# Mutating a nanobody against a Caenorhabditis SCP domain-containing protein

Target, an SCP domain-containing protein from Caenorhabditis: MKLFILLLLLVSTAYNQYPRLPDYRRQRCADETNAYRSHYAKQHSIANMNKLDYNPELEQKLLDKWASIEQCPDTSVKYEDGFVFGLNVKNSKGLIHNLASNAGSMEIACIETTGCEDVPVLSIVMDFG

Starting nanobody, numbered sequentially along the chain: QVQLQESGGGLVQAGSSLRLACAATGSVSKIYTMGWYRQAPGKQRGMVAIISSDGSTFYADSVKGRFTISRDNAKNTVYLQMNSLKPEDTATYYCHASGDNDDEDAETSRSYWGQGTQVTVSS

Structure prediction before any mutation:
Amino acid sequence: MKLFILLLLLVSTAYNQYPRLPDYRRQRCADETNAYRSHYAKQHSIANMNKLDYNPELEQKLLDKWASIEQCPDTSVKYEDGFVFGLNVKNSKGLIHNLASNAGSMEIACIETTGCEDVPVLSIVMDFG
Amino acid sequence: QVQLQESGGGLVQAGSSLRLACAATGSVSKIYTMGWYRQAPGKQRGMVAIISSDGSTFYADSVKGRFTISRDNAKNTVYLQMNSLKPEDTATYYCHASGDNDDEDAETSRSYWGQGTQVTVSS
């Protein structure tokens, strides 16, 4: 009984360990990105902009990318292995326009990245579509 | 407000070890991460290691297996044990902390930085 409960708690905390986000922030990241994509689709007459679903399994790709970076990148979009990465996206200004432009994407994940800007920011991954 | 003070840097030969320390004072209950960043001359700073308030750790690939971040909660101090040092580890090492912002929205985090300590690894 005690060991089983402890194991369940350990699994839960590992899934929410920093730099991974708690669930409400995961959903907020998806919601804010979808809001920008909706605005972008209206401005550019895109009829088929997919709504992104949050997929926590993509978070490992962000963790691997973040661990591999030797220097803080500028806010930028990178395309790799069927995914698009937005590193150090400033969420306080809400400007992730480069990530909003790919209508075919269906899934998103986000982690918190710190120390490259004066405030904590997000890094984001989406499938390329 | 949080103040961070680094110590423990120096000049060592490749293969040597160093231990950095960062003591936090002030509003330390607001901190949820502490960690180390490094900046070589002419480069942007980069992440080295982070430890969160729940004890979880995260490392840059270039230091995994060689560096260990740890925390002494009684002293509000984080340490970076650096083993098997290489010339490419040469940099100014900065302590960093993230915490709740006392002066703004409760959901807004704030970064705090130390002044940096130099680590130089010669061949």

All structures and binding effects here are computed rather than measured, and they may be mistaken.

## Step 1: Phe58 to Glu, Ser111 to Asn

The binder's Phe58, in CDR2, rests against target Pro19, Leu63, Trp66 and Ala67. Its Ser111, in CDR3, grazes target Asp118, Val119 and Pro120. Is this variant expected to keep, gain or lose binding?

Result: It is likely to lose binding heavily. No reliable pose emerges, though putting a charge on a hydrophobic patch is a plausible cause.

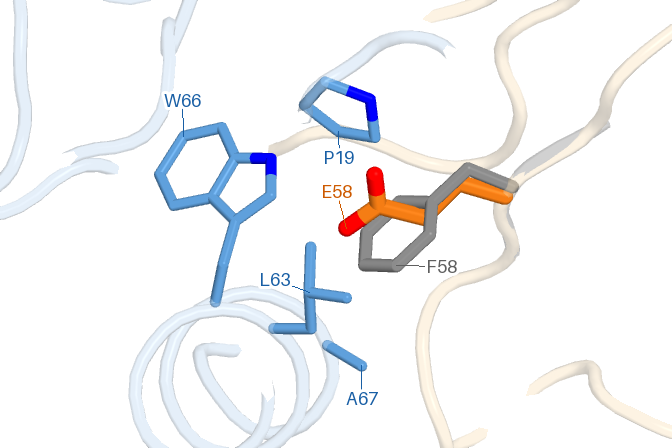
Phe58 to Glu, overlaid on the earlier pose by target Pro19, Leu63, Trp66 and Ala67, with the old side chain gray, the new orange and the target blue. Here and below, any dashes link polar atoms that lie close in one sampled model; the discussion ignores those that don't recur across predictions.

## Step 2: Thr33 to Leu, Ser56 to Tyr, Phe58 to Tyr

Thr33 in CDR1 touches target Tyr18, Ser56 in CDR2 touches target Gln17, and Phe58 covers the hydrophobic patch. Would this variant improve on the parent sequence, the best design so far?

Result: No, a large setback is predicted. The model cannot place the binder reliably, so contacts offer no explanation.

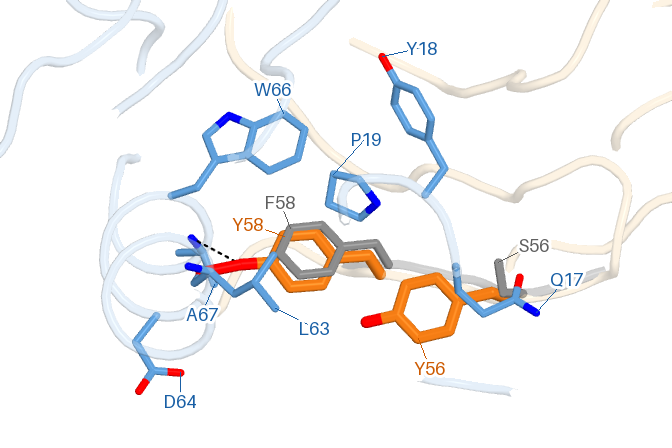
Phe58 to Tyr and Ser56 to Tyr, near target Gln17, Leu63 and Trp66.

## Step 3: Ile50 to Tyr, Phe58 to Tyr, His96 to Leu

Alongside Phe58, this step changes CDR2's Ile50, which meets target Tyr18, and CDR3's His96, which meets target Thr114. Is it worth it?

Result: Probably not; binding is predicted to fall sharply. There is no dependable pose, and crowding by the tyrosines is only a guess.

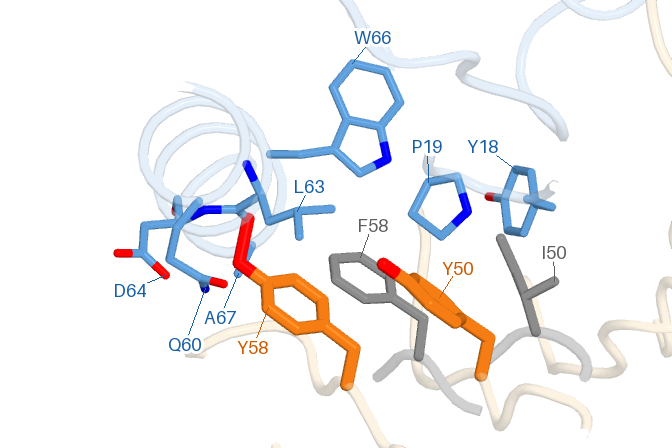
Phe58 to Tyr and Ile50 to Tyr, near target Tyr18, Leu63 and Trp66.

## Step 4: Ile50 to Val, Ser56 to Arg, Ser98 to Asn

Binder Ile50 and Ser56 contact target Tyr18 and Gln17 respectively, while CDR3's Ser98 brushes target Thr114 and Pro120. How do these mutations alter recognition?

Result: Predicted recognition worsens greatly. Without a trustworthy pose, the cause stays open.

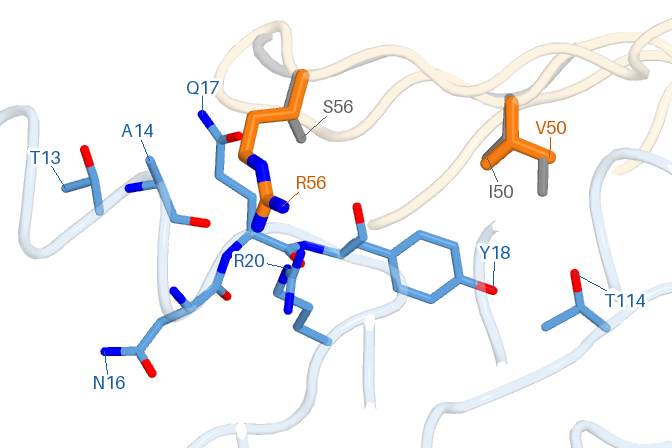
Ser56 to Arg and Ile50 to Val, overlaid on the earlier pose by target Gln17 and Tyr18.

## Step 5: Glu107 to Asp, Arg110 to Tyr, Ser111 to Asn

In CDR3, Glu107 forms a salt bridge with target Arg28, while Arg110 and Ser111 skim the target around Pro120. Is this variant a tighter or a looser binder?

Result: Tighter, by prediction, and it becomes the parent sequence. Asn111 hydrogen-bonds to the target's Glu117 backbone and lies against its Asp118, Val119 and Pro120. Tyr110 still only skims Pro120, Asp107 has no stable contact, and binder Ser62 loses its hydrogen bond to target Glu70. Asparagine's longer reach may explain the gain, though it is not tested alone.

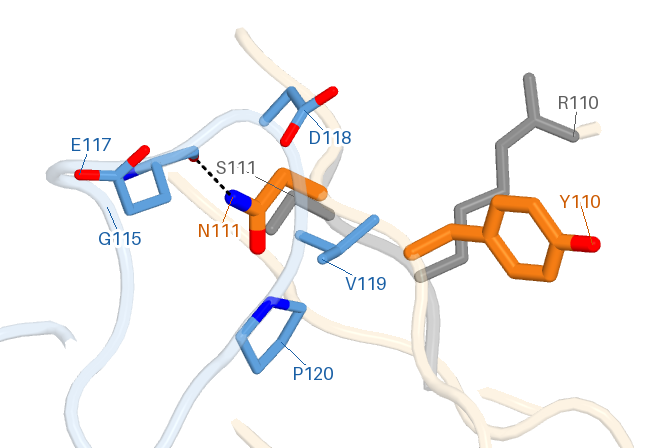
Ser111 to Asn and Arg110 to Tyr, near target Glu117, Asp118, Val119 and Pro120.

## Step 6: Tyr32 to Lys, Phe58 to Leu, Ser109 to Arg

CDR1's Tyr32 touches target Tyr18 and hydrogen-bonds to target Glu112. Phe58 covers its patch, and CDR3's Ser109 meets target Pro120. Should we expect binding to hold, rise or fall?

Result: It is likely to fall. Arg109 gains a salt bridge to Glu112, but Lys32 has no lasting contact, and Leu58 keeps only target Leu63 and Trp66. Leucine probably covers the patch less well than a ring.

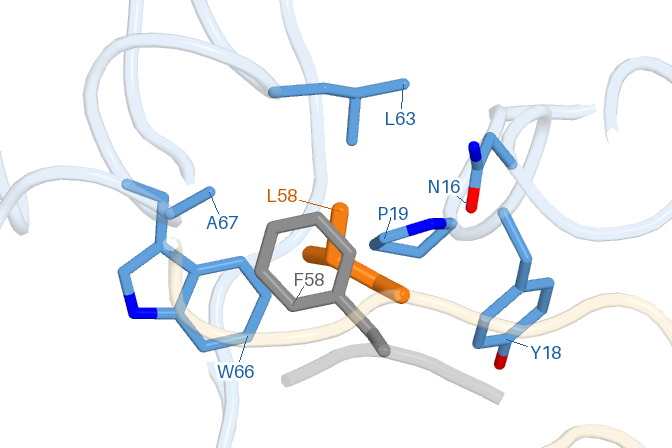
Phe58 to Leu, near target Pro19, Leu63, Trp66 and Ala67.

## Step 7: Glu104 to Pro, Ser109 to Arg

CDR3's Glu104 has no regular partner, and Ser109 touches target Pro120. Would swapping the parent sequence for this variant be an improvement?

Result: No, the predicted change is lateral, and it is not kept. Arg109 pairs with target Glu112 but also nears the positive target Arg25, so attraction and repulsion may partly cancel. Pro104 makes no stable contact.

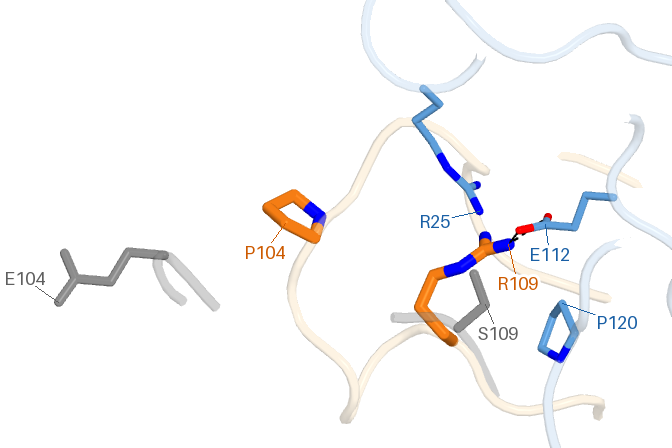
Ser109 to Arg and Glu104 to Pro, with target Arg25, Glu112 and Pro120.

## Step 8: Thr33 to Ile, Phe58 to Val, Tyr59 to Lys

Binder Thr33 meets target Tyr18, Phe58 covers the patch, and neighbouring Tyr59 grazes target Ala67. Are these mutations worth making?

Result: Probably not; a steep fall in binding is predicted. The pose shifts, and although Ile33 retains Tyr18, binder Ile50 and Ser52 lose it. Val58 hardly reaches target Pro19 and Leu63, suggesting it is too small.

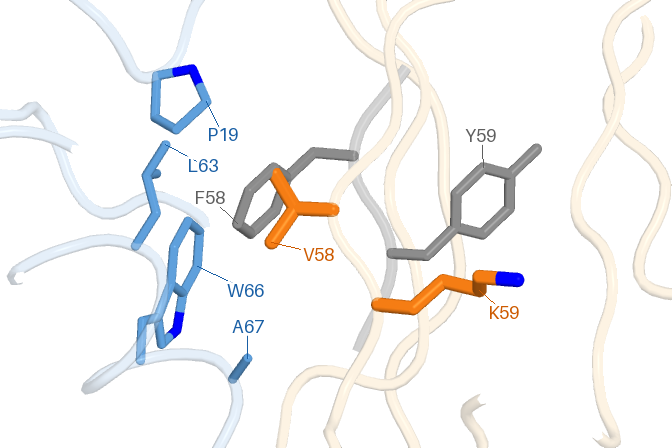
Phe58 to Val and Tyr59 to Lys, near target Pro19, Leu63, Trp66 and Ala67.

## Step 9: Ser98 to Thr, Asp107 to Arg, Asn111 to Glu

Binder Ser98 brushes target Thr114 and Pro120, Asp107 is unpaired, and Asn111 holds the target's Glu117 to Pro120 loop. What happens to recognition?

Result: Modelled recognition worsens. The binder docks differently, with Thr98 on target Asn98 and Glu111 on target Tyr40 and His97. The acidic loop may repel glutamate.

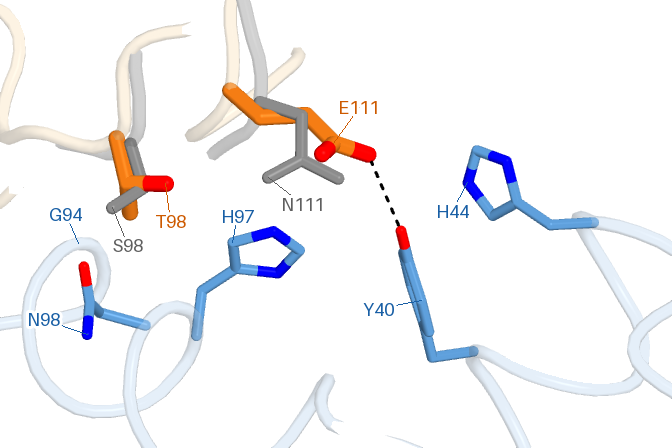
Asn111 to Glu and Ser98 to Thr, with the old binder overlaid on the new pose by target Tyr40, His97 and Asn98.

## Step 10: Ser56 to Tyr, Asp107 to Ser

Binder Ser56 touches target Gln17, while Asp107 lacks a stable partner. Does this variant bind more tightly or more loosely than the parent sequence?

Result: More loosely, the model predicts. Tyr56 adds target Thr13, and binder Arg38 and Ser62 engage target Glu70. These added contacts do not explain the decline.

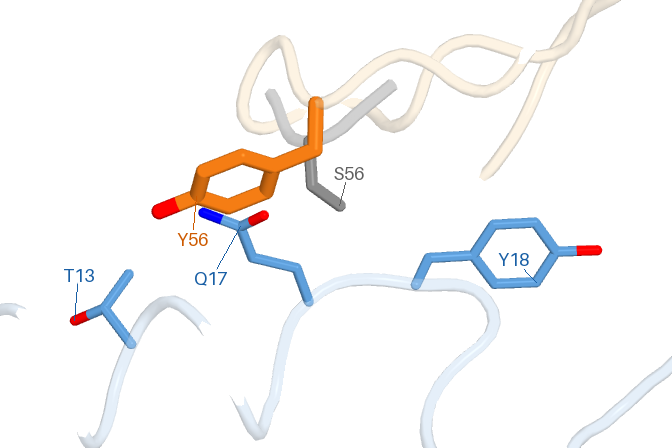
Ser56 to Tyr, near target Thr13, Gln17 and Tyr18.

## Step 11: Ser98 to Leu, Glu104 to Pro

Binder Ser98 lightly touches target Thr114 and Pro120, and Glu104 is unengaged. Is this variant expected to keep, gain or lose binding?

Result: A large loss is likely. Leu98 presses against target Tyr18, Thr114 and Pro120, while binder Asn111 loses target Val119. Since Pro104 also appears in the neutral step 7, leucine's bulk is the likelier problem.

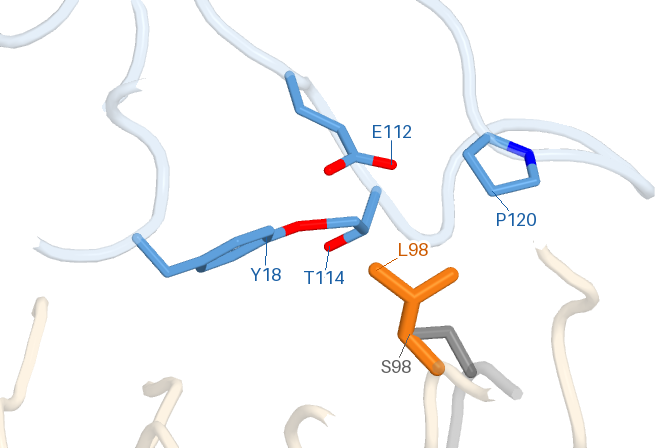
Ser98 to Leu, near target Tyr18, Thr114 and Pro120.

## Step 12: Thr33 to Glu, Phe58 to Val

Binder Thr33 and Phe58 sit on target Tyr18 and the hydrophobic patch respectively. Would this variant make a better parent sequence?

Result: No, a major setback is predicted, with no credible pose. It shares Val58 with step 8, but the new charge could also contribute.

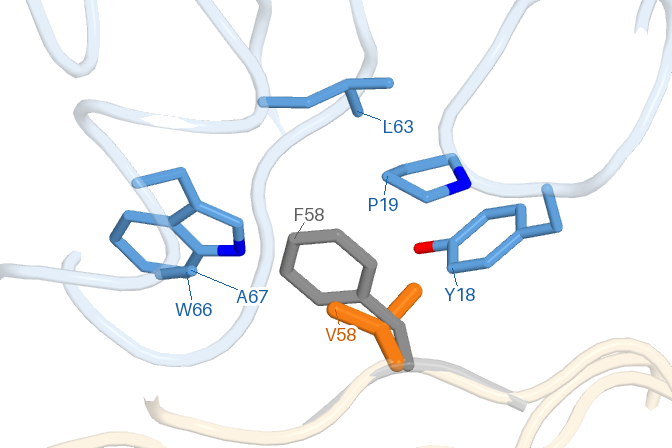
Phe58 to Val, overlaid on the earlier pose by target Pro19, Leu63 and Trp66.

## Step 13: Tyr32 to Phe, Ser56 to Ala, Asp107 to Phe

Binder Tyr32 hydrogen-bonds to target Glu112, Ser56 meets target Gln17, and Asp107 is unpaired. Is this combination worthwhile?

Result: Probably not; predicted binding drops steeply. Ala56 keeps Gln17 and Phe107 finds target Glu32, but Phe32 has no stable contact. Losing the hydroxyl that bonds to Glu112 may be part of the cost.

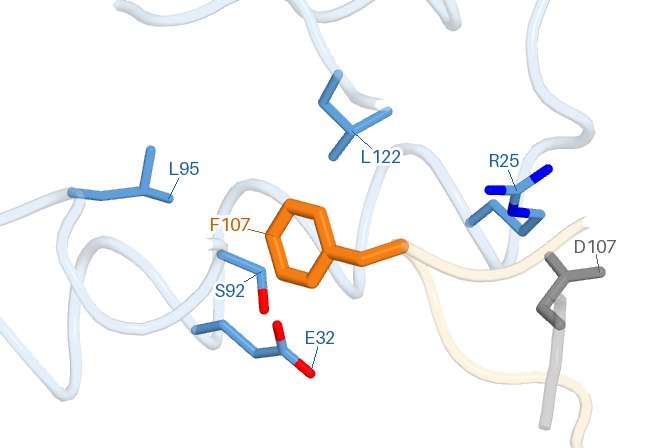
Asp107 to Phe, with the old binder overlaid on the new pose by target Arg25 and Glu32.

## Step 14: Tyr32 to Lys, Thr57 to Ser

Binder Tyr32 contacts target Tyr18 and Glu112, while CDR2's Thr57 has no consistent partner. How does recognition respond?

Result: Predicted recognition is essentially unchanged, and the parent sequence stays. Lys32 touches Tyr18 and forms a salt bridge with Glu112, perhaps replacing the hydrogen bond despite nearby target Arg25. With step 7, this points to Leu58 as the likely liability in step 6.

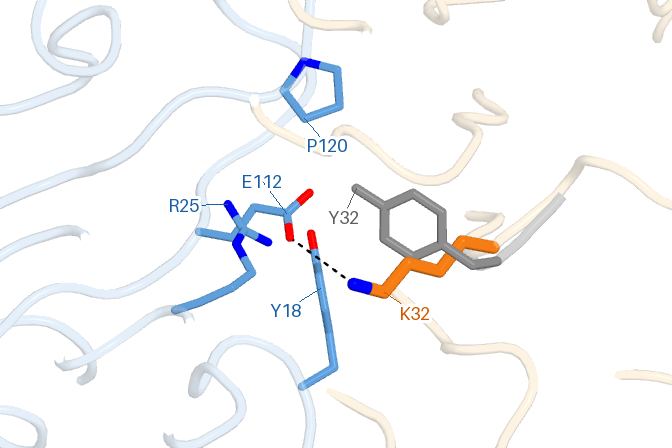
Tyr32 to Lys, near target Tyr18, Arg25 and Glu112.

## Step 15: Thr33 to Ile, Phe58 to Asp, Tyr59 to Asn

Binder Thr33 touches target Tyr18, Phe58 covers the patch, and Tyr59 skims target Ala67. Is binding tighter or looser?

Result: Far looser, by prediction, and no pose is convincing. As in step 1, a carboxylate probably suits the patch poorly.

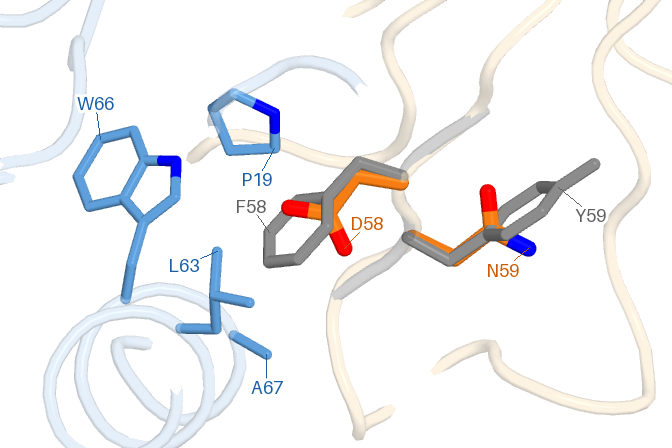
Phe58 to Asp and Tyr59 to Asn, overlaid on the earlier pose by target Leu63, Trp66 and Ala67.

## Step 16: Gly99 to Val, Ser109 to Arg

In CDR3, Gly99 makes no lasting contact and Ser109 touches target Pro120. Should this variant keep, gain or lose binding?

Result: It is likely to gain binding, and it becomes the parent sequence. Arg109 keeps Pro120 and again pairs with target Glu112 near target Arg25. Binder Tyr32 and Ser52 gain target Pro19 as Phe58 loses it, and binder Ile50 reaches target Trp66. Val99 has no stable partner but may stiffen the loop; neither mutation is tested alone.

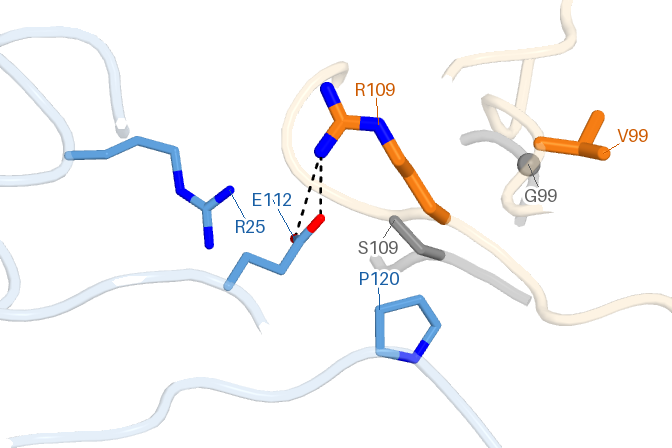
Ser109 to Arg and Gly99 to Val, with target Arg25, Glu112 and Pro120.

## Step 17: Ser56 to Asp, Arg109 to Ile, Tyr110 to His

Binder Ser56 meets target Gln17, Arg109 pairs with target Glu112, and Tyr110 now rests on target Val119. Would this swap improve the design?

Result: No, a large setback is predicted. Asp56 gains a hydrogen bond to the target's Tyr18 backbone, but Ile109 cannot form the salt bridge, His110 disengages, and binder Tyr37 loses contacts with target Thr114. Those losses probably outweigh the gain.

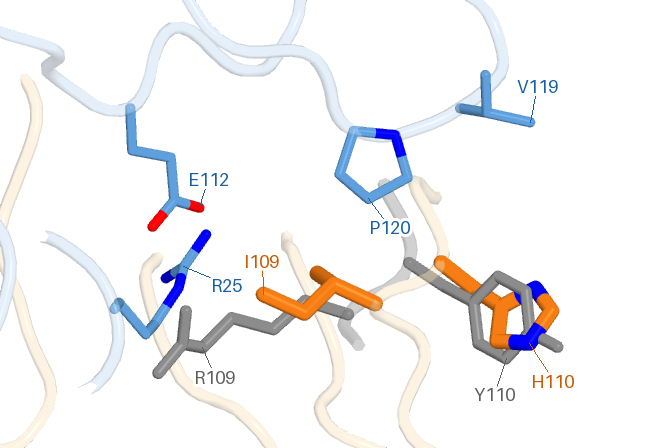
Arg109 to Ile and Tyr110 to His, near target Glu112, Val119 and Pro120.

## What this target wants from a binder

The best design comes from step 16 and is predicted to bind far better than the start. It carries Gly99 to Val, Glu107 to Asp, Ser109 to Arg, Arg110 to Tyr and Ser111 to Asn.

Final sequence: QVQLQESGGGLVQAGSSLRLACAATGSVSKIYTMGWYRQAPGKQRGMVAIISSDGSTFYADSVKGRFTISRDNAKNTVYLQMNSLKPEDTATYYCHASVDNDDEDADTRYNYWGQGTQVTVSS

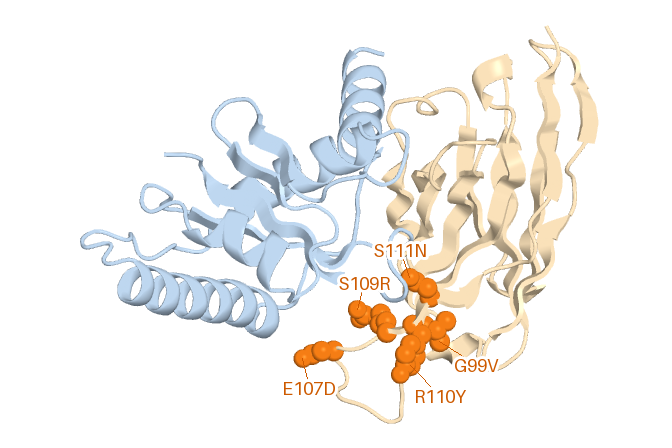
The final complex, with the target pale blue, the binder pale orange and the mutated side chains as orange spheres.

The predictions favor phenylalanine at binder position 58, against target Leu63, Trp66 and Ala67, supported by the binder's hydrophobic Met47 and Ile50. Framework Tyr37, Gln44, Arg45 and Asp61, never mutated here, hydrogen-bond to target Thr114, Gln71, Cys72 and Ala67 respectively.

Both predicted gains come from grouped CDR3 mutations. They favor a neutral amide at 111 for the target's Glu117 backbone, arginine at 109 for target Glu112, tyrosine at 110 on target Val119, and valine at 99. In the final model, Asp107 also engages target Tyr24 and Arg28. Binder position 32 appears to accept tyrosine or lysine.

The predictions discourage charged, smaller or hydroxyl-bearing replacements for Phe58, an acid at 111, and changes to the binder's small polar Thr33, Ser56 and Ser98. Every such variant fares worse, although each carries other mutations too.